Student: A tryptophan stands out in the site on this target, the PhnA protein from Verrucomicrobiae. The binder is a nanobody, and both chains are numbered sequentially, with no antibody scheme.

Target: MAALQSFGKDLARRAKSKCELCERAGEKLRIFEVPPEQRDPDMGRCLLLCGRCYEQADEPRRFQPGEHWRVLAGMAWSEIPMVQVMAVRLLRRQQDTQAWAREALATLDLEEEMETLVTECV

Starting nanobody: QVQLQESGGGLVQAGGSLRLSCAASGSPPRIPASGWYRQAPGKEREFVAAIRESGSTKYADSVKGRFTISRDNAKNTVYLQMNSLKPEDTAVYYCAVFPPGSLSALYWGQGTQVTVSS

Folding the sequences together gives this model.
Amino acid sequence: MAALQSFGKDLARRAKSKCELCERAGEKLRIFEVPPEQRDPDMGRCLLLCGRCYEQADEPRRFQPGEHWRVLAGMAWSEIPMVQVMAVRLLRRQQDTQAWAREALATLDLEEEMETLVTECV
Amino acid sequence: QVQLQESGGGLVQAGGSLRLSCAASGSPPRIPASGWYRQAPGKEREFVAAIRESGSTKYADSVKGRFTISRDNAKNTVYLQMNSLKPEDTAVYYCAVFPPGSLSALYWGQGTQVTVSS
């Protein structure tokens, strides 16, 4: 709650004021806690997302597969762990309907630690 | 549109070295990562090495200590230095570029054959 808001300046600096999934600039960004929710707030578990990415990442029933997410093929190579986690999770949601998502996933060589983080919540 | 051209493959004796090159033309302004993959006959394509925009690298366990990926941004070229080659390194090697573009998820080269004889 208040602790999440205290991360805002540091998150914005890390994100260069852009959405950390689609890299769109110039929009209001929201702090997204990467599931599963942690008991104590942790900046390392947070992303800054635009409204579109936030709503679709937060609510699976609102998720819309498609071209918006092509950027995830590159973002799955991010050195920011929770960007990589969410990029892989969202690519996996699309692999049955989007050939480009299957191809992007096939090129990844996830380490065991990262695979564990990705699969903690689907 | 990005076009990738691999070169440097060939026949080499076990223990030998080769250096593969992957030249990119028409590259997008930003490339989060570039990598090398290989496919032996009858096997699935497998990851070999990658280099990220920051310069950090990643290697498959089977090639760590023997292969080195590097990049020359001025030439838009990615290299794979392969030392201490083994017969099991025999494969077609492909380079890939992972652009942030809305047009494609990634770009592949046509491949270059590496054959390691015992």

How do they meet?

Tutor: Every structure and binding outcome here is a computer prediction, not a measurement. That tryptophan, the target's W77, lies in a helix and is met by the binder's A33, A50 and F98. The binder's Y37 and W108 rest against target T107, while R30 forms a salt bridge with target E23. Its CDR2 loop reaches target E79 and D109.

Student: The first trial is F98N, in CDR3. Could it give the binder a tighter hold on the target?

Tutor: No, a far looser hold is predicted. F98 lies against the target's W77 and T107, and with asparagine the binder has no reliable placement. A small polar amide is probably a poor substitute for a ring covering that surface.

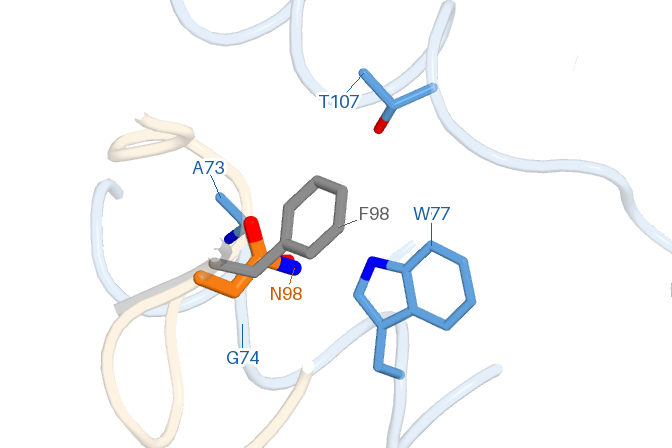
F98N laid onto the earlier design's pose near target A73, G74, W77 and T107, with the old side chain gray, the new one orange and target residues blue. Only one of the repeated predictions is pictured each time, with dashes for its possible hydrogen bonds; the discussion ignores those that don't recur across predictions.

Student: Is the R52K variant, changed in CDR2, a weaker or stronger partner?

Tutor: Apparently neither, by prediction. Arginine hydrogen-bonds to the backbone of target W77 and leans on E79. Lysine keeps only the E79 contact, and the binder's S54 also settles against that glutamate. The lost bond seems dispensable.

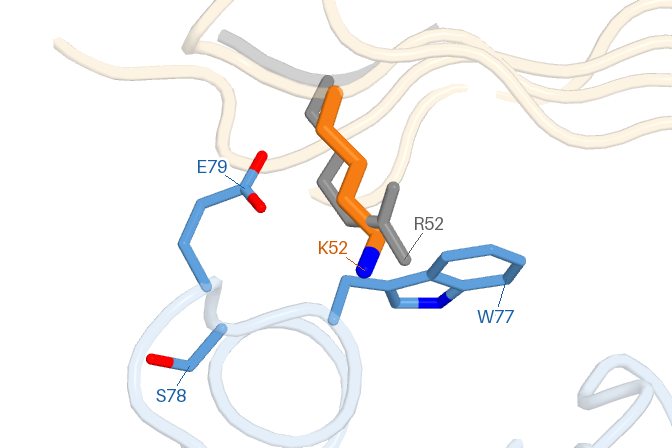
R52K beside target W77, S78 and E79.

Student: Would S54H, in the same loop, hurt how this binder sticks?

Tutor: Yes, it's predicted to hurt badly. Serine hydrogen-bonds to target E79, whereas the histidine variant finds no convincing pose. The ring may be too bulky to sit where the small hydroxyl does.

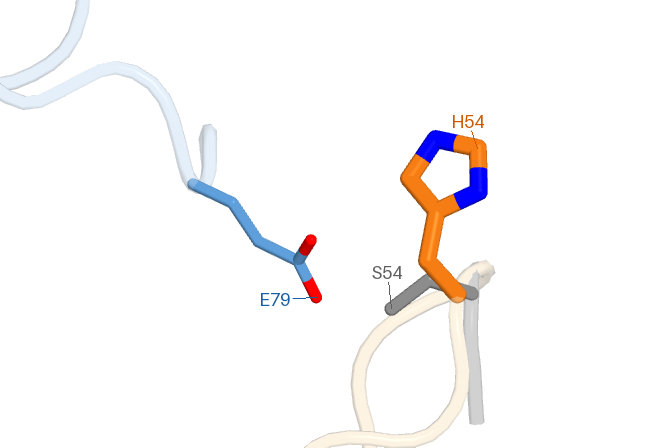
S54H with target E79.

Student: Could A105G, in CDR3, tighten the hold?

Tutor: Yes, the modelled hold is far tighter, and this becomes the current lead. Alanine only grazes target R70, and glycine grazes R70 and A73. More happens around it: the binder's F98 gains contact with target A73 and G74, and its S104 with target V71. Removing the methyl group plausibly lets the loop lie closer to the helix.

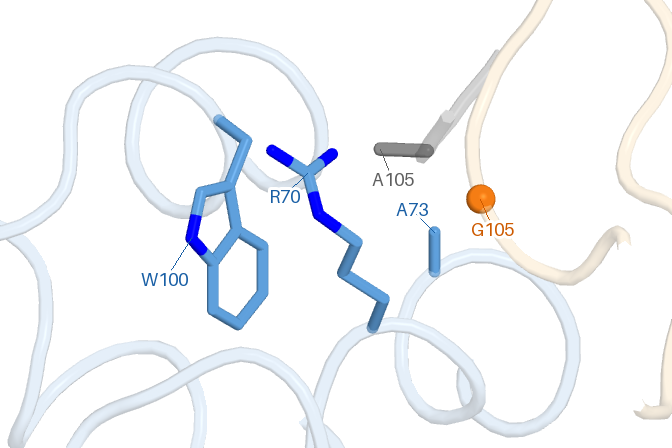
A105G near target R70, A73 and W100.

Student: With S102R added to the current lead, is the binder a weaker or stronger partner?

Tutor: Neither, the prediction suggests. Serine and arginine both lack a lasting target contact at this CDR3 position, so the new charge has little to act on.

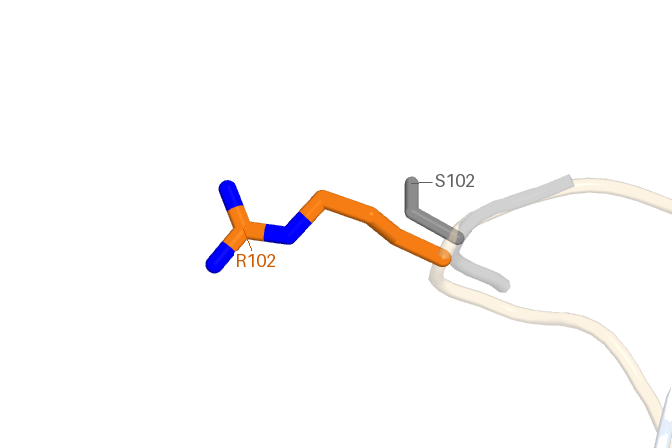
S102R, with no target residue close enough to draw.

Student: Would A33S, in CDR1, hurt binding?

Tutor: Yes, a large loss is predicted. Alanine sits snugly against target W77, while serine hardly reaches it. The binder's L106 shifts from target T107 to A104, and the R30 salt bridge and F98's contact with target G74 disappear. I infer that a hydroxyl is unwelcome against this part of the tryptophan.

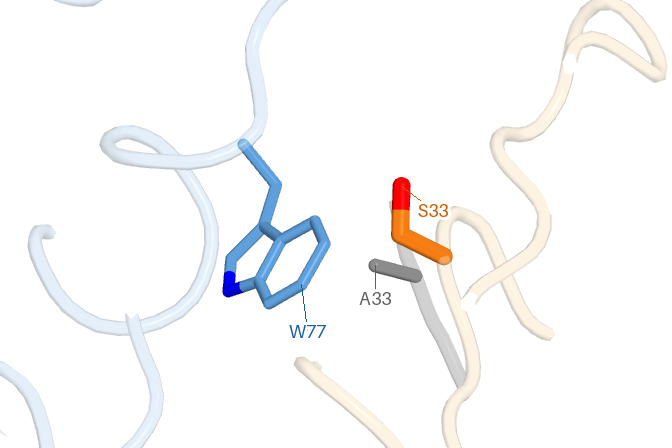
A33S next to target W77.

Student: Could P32L, next door, give a tighter hold?

Tutor: Yes, a tighter hold is expected, and the current lead now carries A105G+P32L. Proline touches target G74, but leucine reaches M75 and W77, nonpolar partners that should suit it. The backbones of binder E53 and S54 gain hydrogen bonds to target E79, and L106 meets target A73. These gains apparently outweigh losing R52's bond to W77 and F98's contacts with A73 and G74.

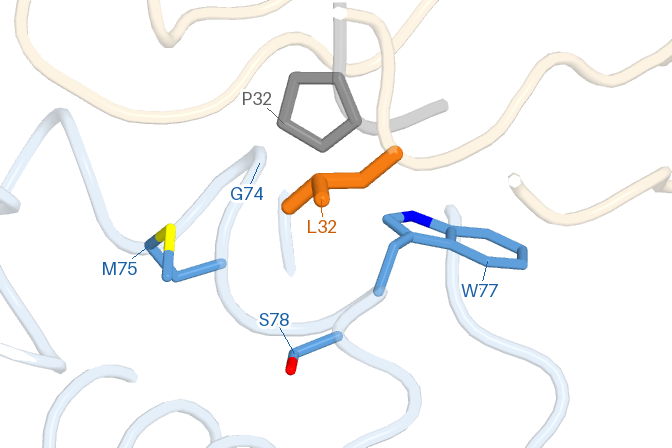
P32L among target G74, M75, W77 and S78.

Student: Is the R52F+P99A+G101D+S102R variant a weaker or stronger partner?

Tutor: Stronger, it appears from the prediction, so all four mutations join the current lead. Where R52 touched only target E79, F52 also lies against W77. In CDR3, A99 brushes target V71 as well as the G74 that proline brushed. D101 keeps only V71 from glycine's faint contacts, and R102 now sits near the like charge of target R24.

The binder's G105 gains backbone hydrogen bonds with the backbone of target R70 and G74, and L32 adds contact with G74. Meanwhile, binder S104 lets go of V71, and E53 loses its bond to E79. Fuller cover of the tryptophan and a better seated CDR3 may both help, but no single mutation can take the credit.

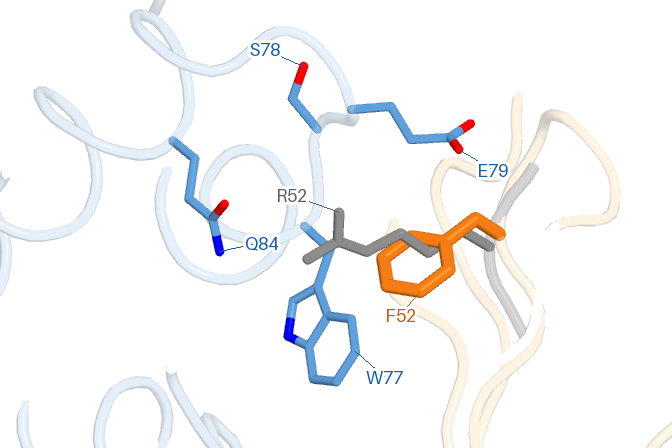
R52F with target W77, S78, E79 and Q84.

Student: Would P29V, in CDR1, hurt how it sticks?

Tutor: No, likely no real effect on predicted binding. Neither residue stays in touch with the target. The binder's R102 picks up contact with target C22, without evident benefit.

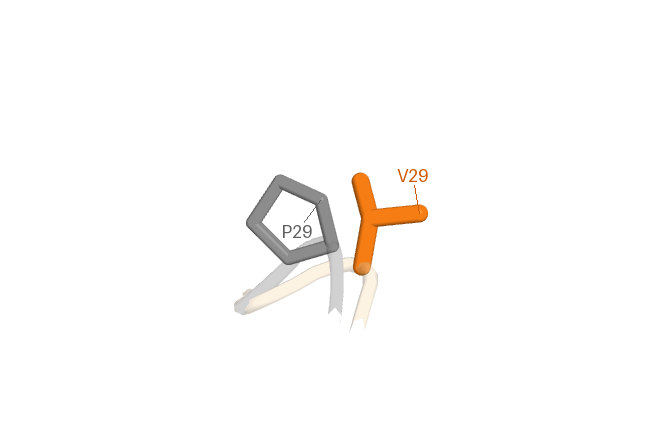
P29V, with no target residue near enough to show.

Student: Could R102T tighten the hold?

Tutor: No, the computed hold stays similar. Threonine removes the positive charge near target R24 and skims C22, E67, R70 and V71. Any repulsion from the arginine is probably mild, and the current lead keeps it.

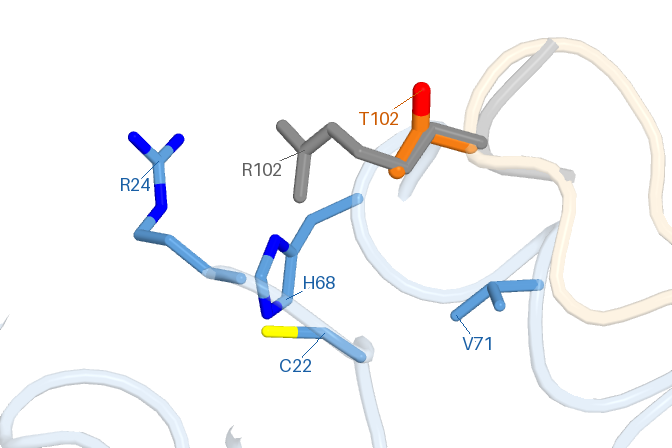
R102T near target C22, R24, H68 and V71.

Student: Does D101V make a weaker or stronger partner?

Tutor: Apparently neither, as modelled. Aspartate and valine both just graze target V71. The binder's P100 gains contact with target M75, and L103 with E67, while G105 loses its bond to R70. These shifts may cancel, and the negative charge seems unnecessary.

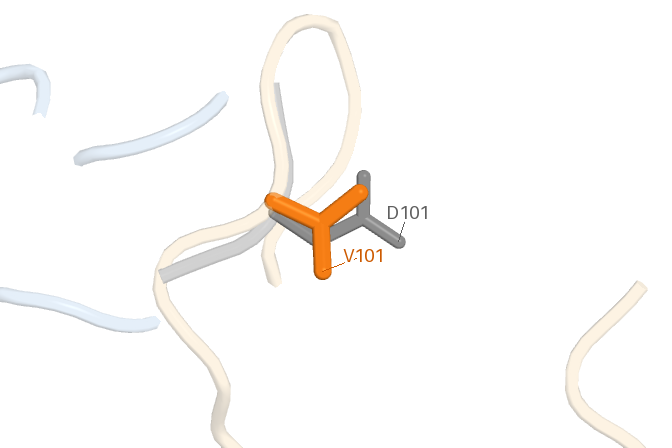
D101V, with no target residue within drawing range.

Student: Would R30W+L32H+A99K+D101L hurt binding?

Tutor: Yes, it's predicted to hurt severely, leaving no dependable pose. Tryptophan cannot form R30's salt bridge to target E23, though it removes a like charge near K16. Histidine puts a polar ring where L32 meets target G74, M75 and W77. Lysine and leucine replace residues that only skim the helix around V71. Lost pairing or crowding could be responsible, but the mutations can't be judged separately.

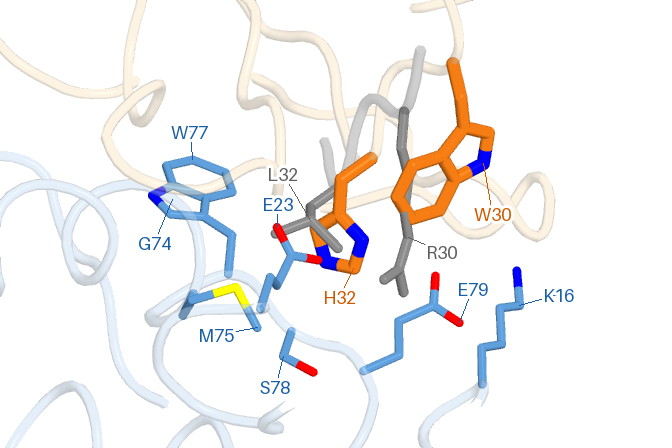
L32H and R30W with target K16, E23, G74, M75, W77, S78 and E79.

Student: Could S56R, in CDR2, give a tighter hold?

Tutor: No, the predicted hold is much the same. Serine scarcely meets target E79, whereas arginine forms a salt bridge with it, and the binder's K58 forms one with target D109. The contacts don't explain the lack of gain, though salt bridges exposed to water often add little.

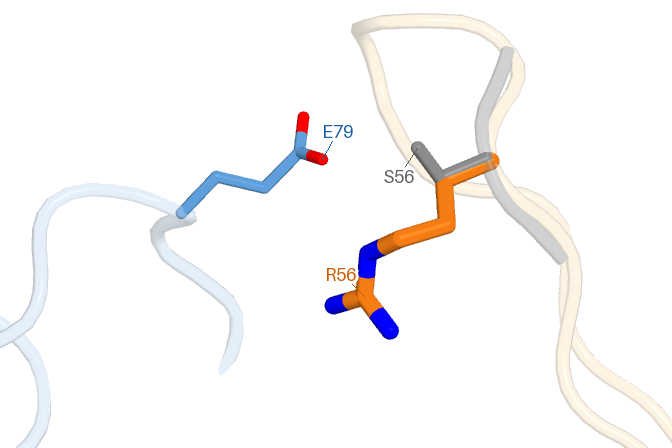
S56R with target E79.

Student: Is R102S, which restores the starting residue, a weaker or stronger partner?

Tutor: Neither, according to the prediction. Serine trades the like charge near target R24 for light contact with E67, R70 and V71. This suggests the arginine isn't needed for the gain it arrived with.

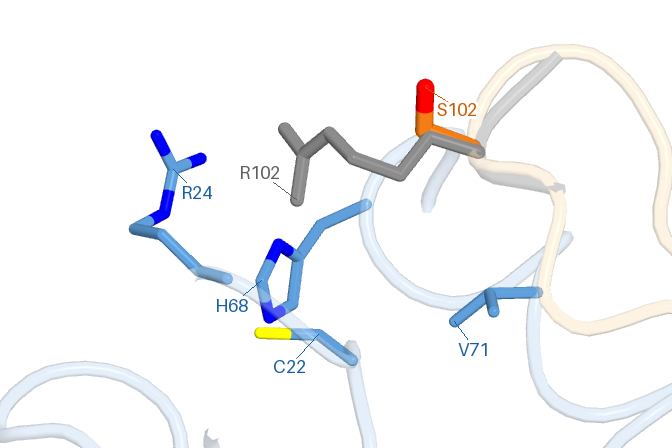
R102S near target C22, R24, H68 and V71.

Student: Would F52P hurt how the binder sticks?

Tutor: No, it's expected to make little difference. Proline keeps the contact with target E79 but gives up W77. The binder's L32 also leaves W77, K58 loses its bond to the backbone of target D109, E53 comes near the like charge of E79, and R102 meets target C22. These mostly unfavorable changes don't explain the steady result, which cautions against crediting F52's ring for the earlier gain.

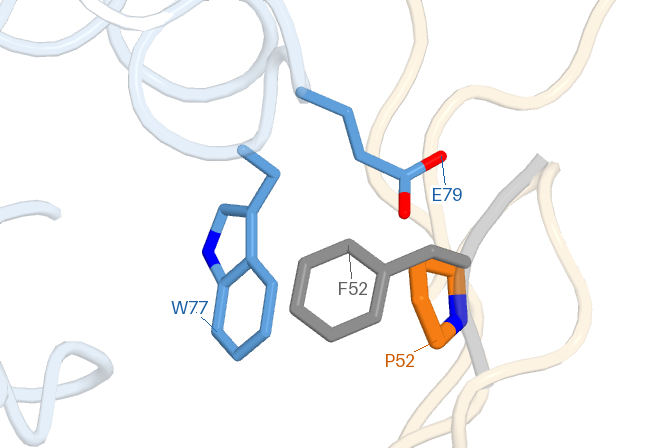
F52P beside target W77 and E79.

Student: Could F98L tighten the hold?

Tutor: No, it's predicted to be far looser. Leucine still meets target W77 and touches G74, but loses T107. Since asparagine also fares badly, nonpolar character alone seems insufficient. The position may need a flat ring spanning W77 and T107.

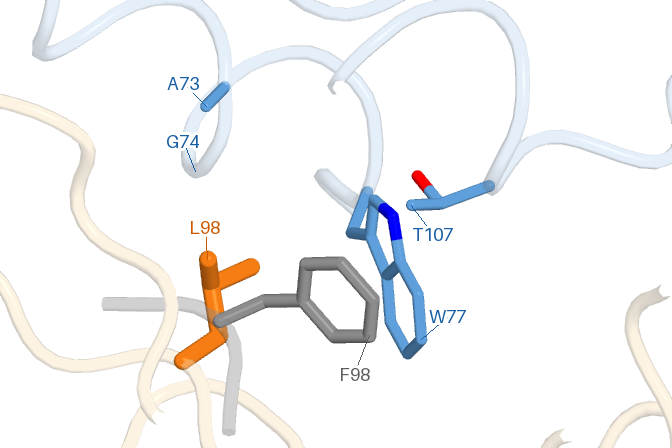
F98L among target A73, G74, W77 and T107.

Student: Is A33M+F98W+R102P+G105S a weaker or stronger partner?

Tutor: Far weaker, it appears from the prediction. M33 touches target W77 as alanine did, and W98 keeps W77 and T107 while adding A73 and G74. P102 swaps the like charge near R24 for faint contact with E67 and R70. S105 hydrogen-bonds to the backbone of target V71 and lies against V71 and A73, but glycine's backbone bonds to R70 and G74 are gone.

The binder's K58 gains a salt bridge to target D109, while L32 and A50 both lose W77. Added bulk may push the binder out of its close fit, though no one mutation can be blamed.

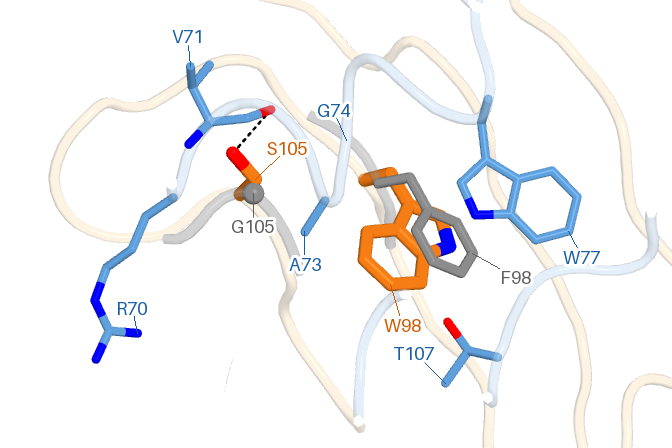
F98W and G105S with target R70, V71, A73, G74, W77 and T107.

Student: Which design comes out best overall?

Tutor: The one carrying P32L+R52F+P99A+G101D+S102R+A105G. It is predicted to bind far better than the start, with a confidently modelled interface.

Final nanobody: QVQLQESGGGLVQAGGSLRLSCAASGSPPRILASGWYRQAPGKEREFVAAIFESGSTKYADSVKGRFTISRDNAKNTVYLQMNSLKPEDTAVYYCAVFAPDRLSGLYWGQGTQVTVSS

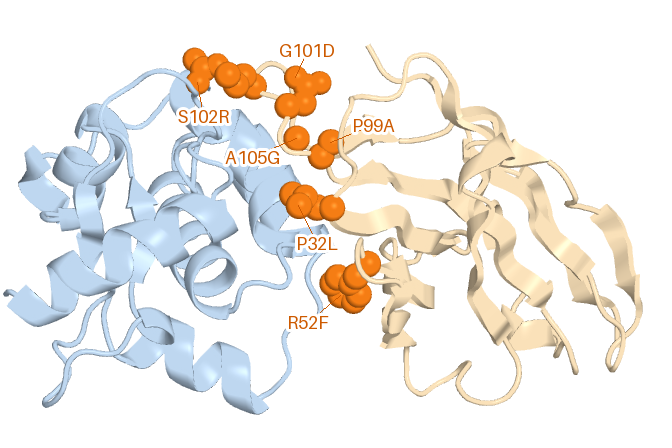
The whole final complex, with the target pale blue, the binder pale orange and side chains that differ from the start as orange spheres.

Student: So what does this target want from a binder?

Tutor: The predictions favor close nonpolar cover around its W77: phenylalanine at binder position 98, also reaching target T107, alanine at 33, and leucine at 32, also reaching target M75. They favor glycine at 105, where the binder's backbone bonds to the helix at R70 and G74, and a small serine at 54, hydrogen-bonding to target E79.

The final design also keeps R30 paired with target E23, K58 against D109, and Y37 and W108 against T107, though no trial changes any of these alone. Binder positions 29, 52, 56, 101 and 102 tolerate the single mutations tried, and extra salt bridges bring no predicted gain. The predictions argue against polar replacements at 33 or 98, leucine at 98, histidine at 54 and even a methyl group at 105, and suggest caution about enlarging several side chains at once around the tryptophan.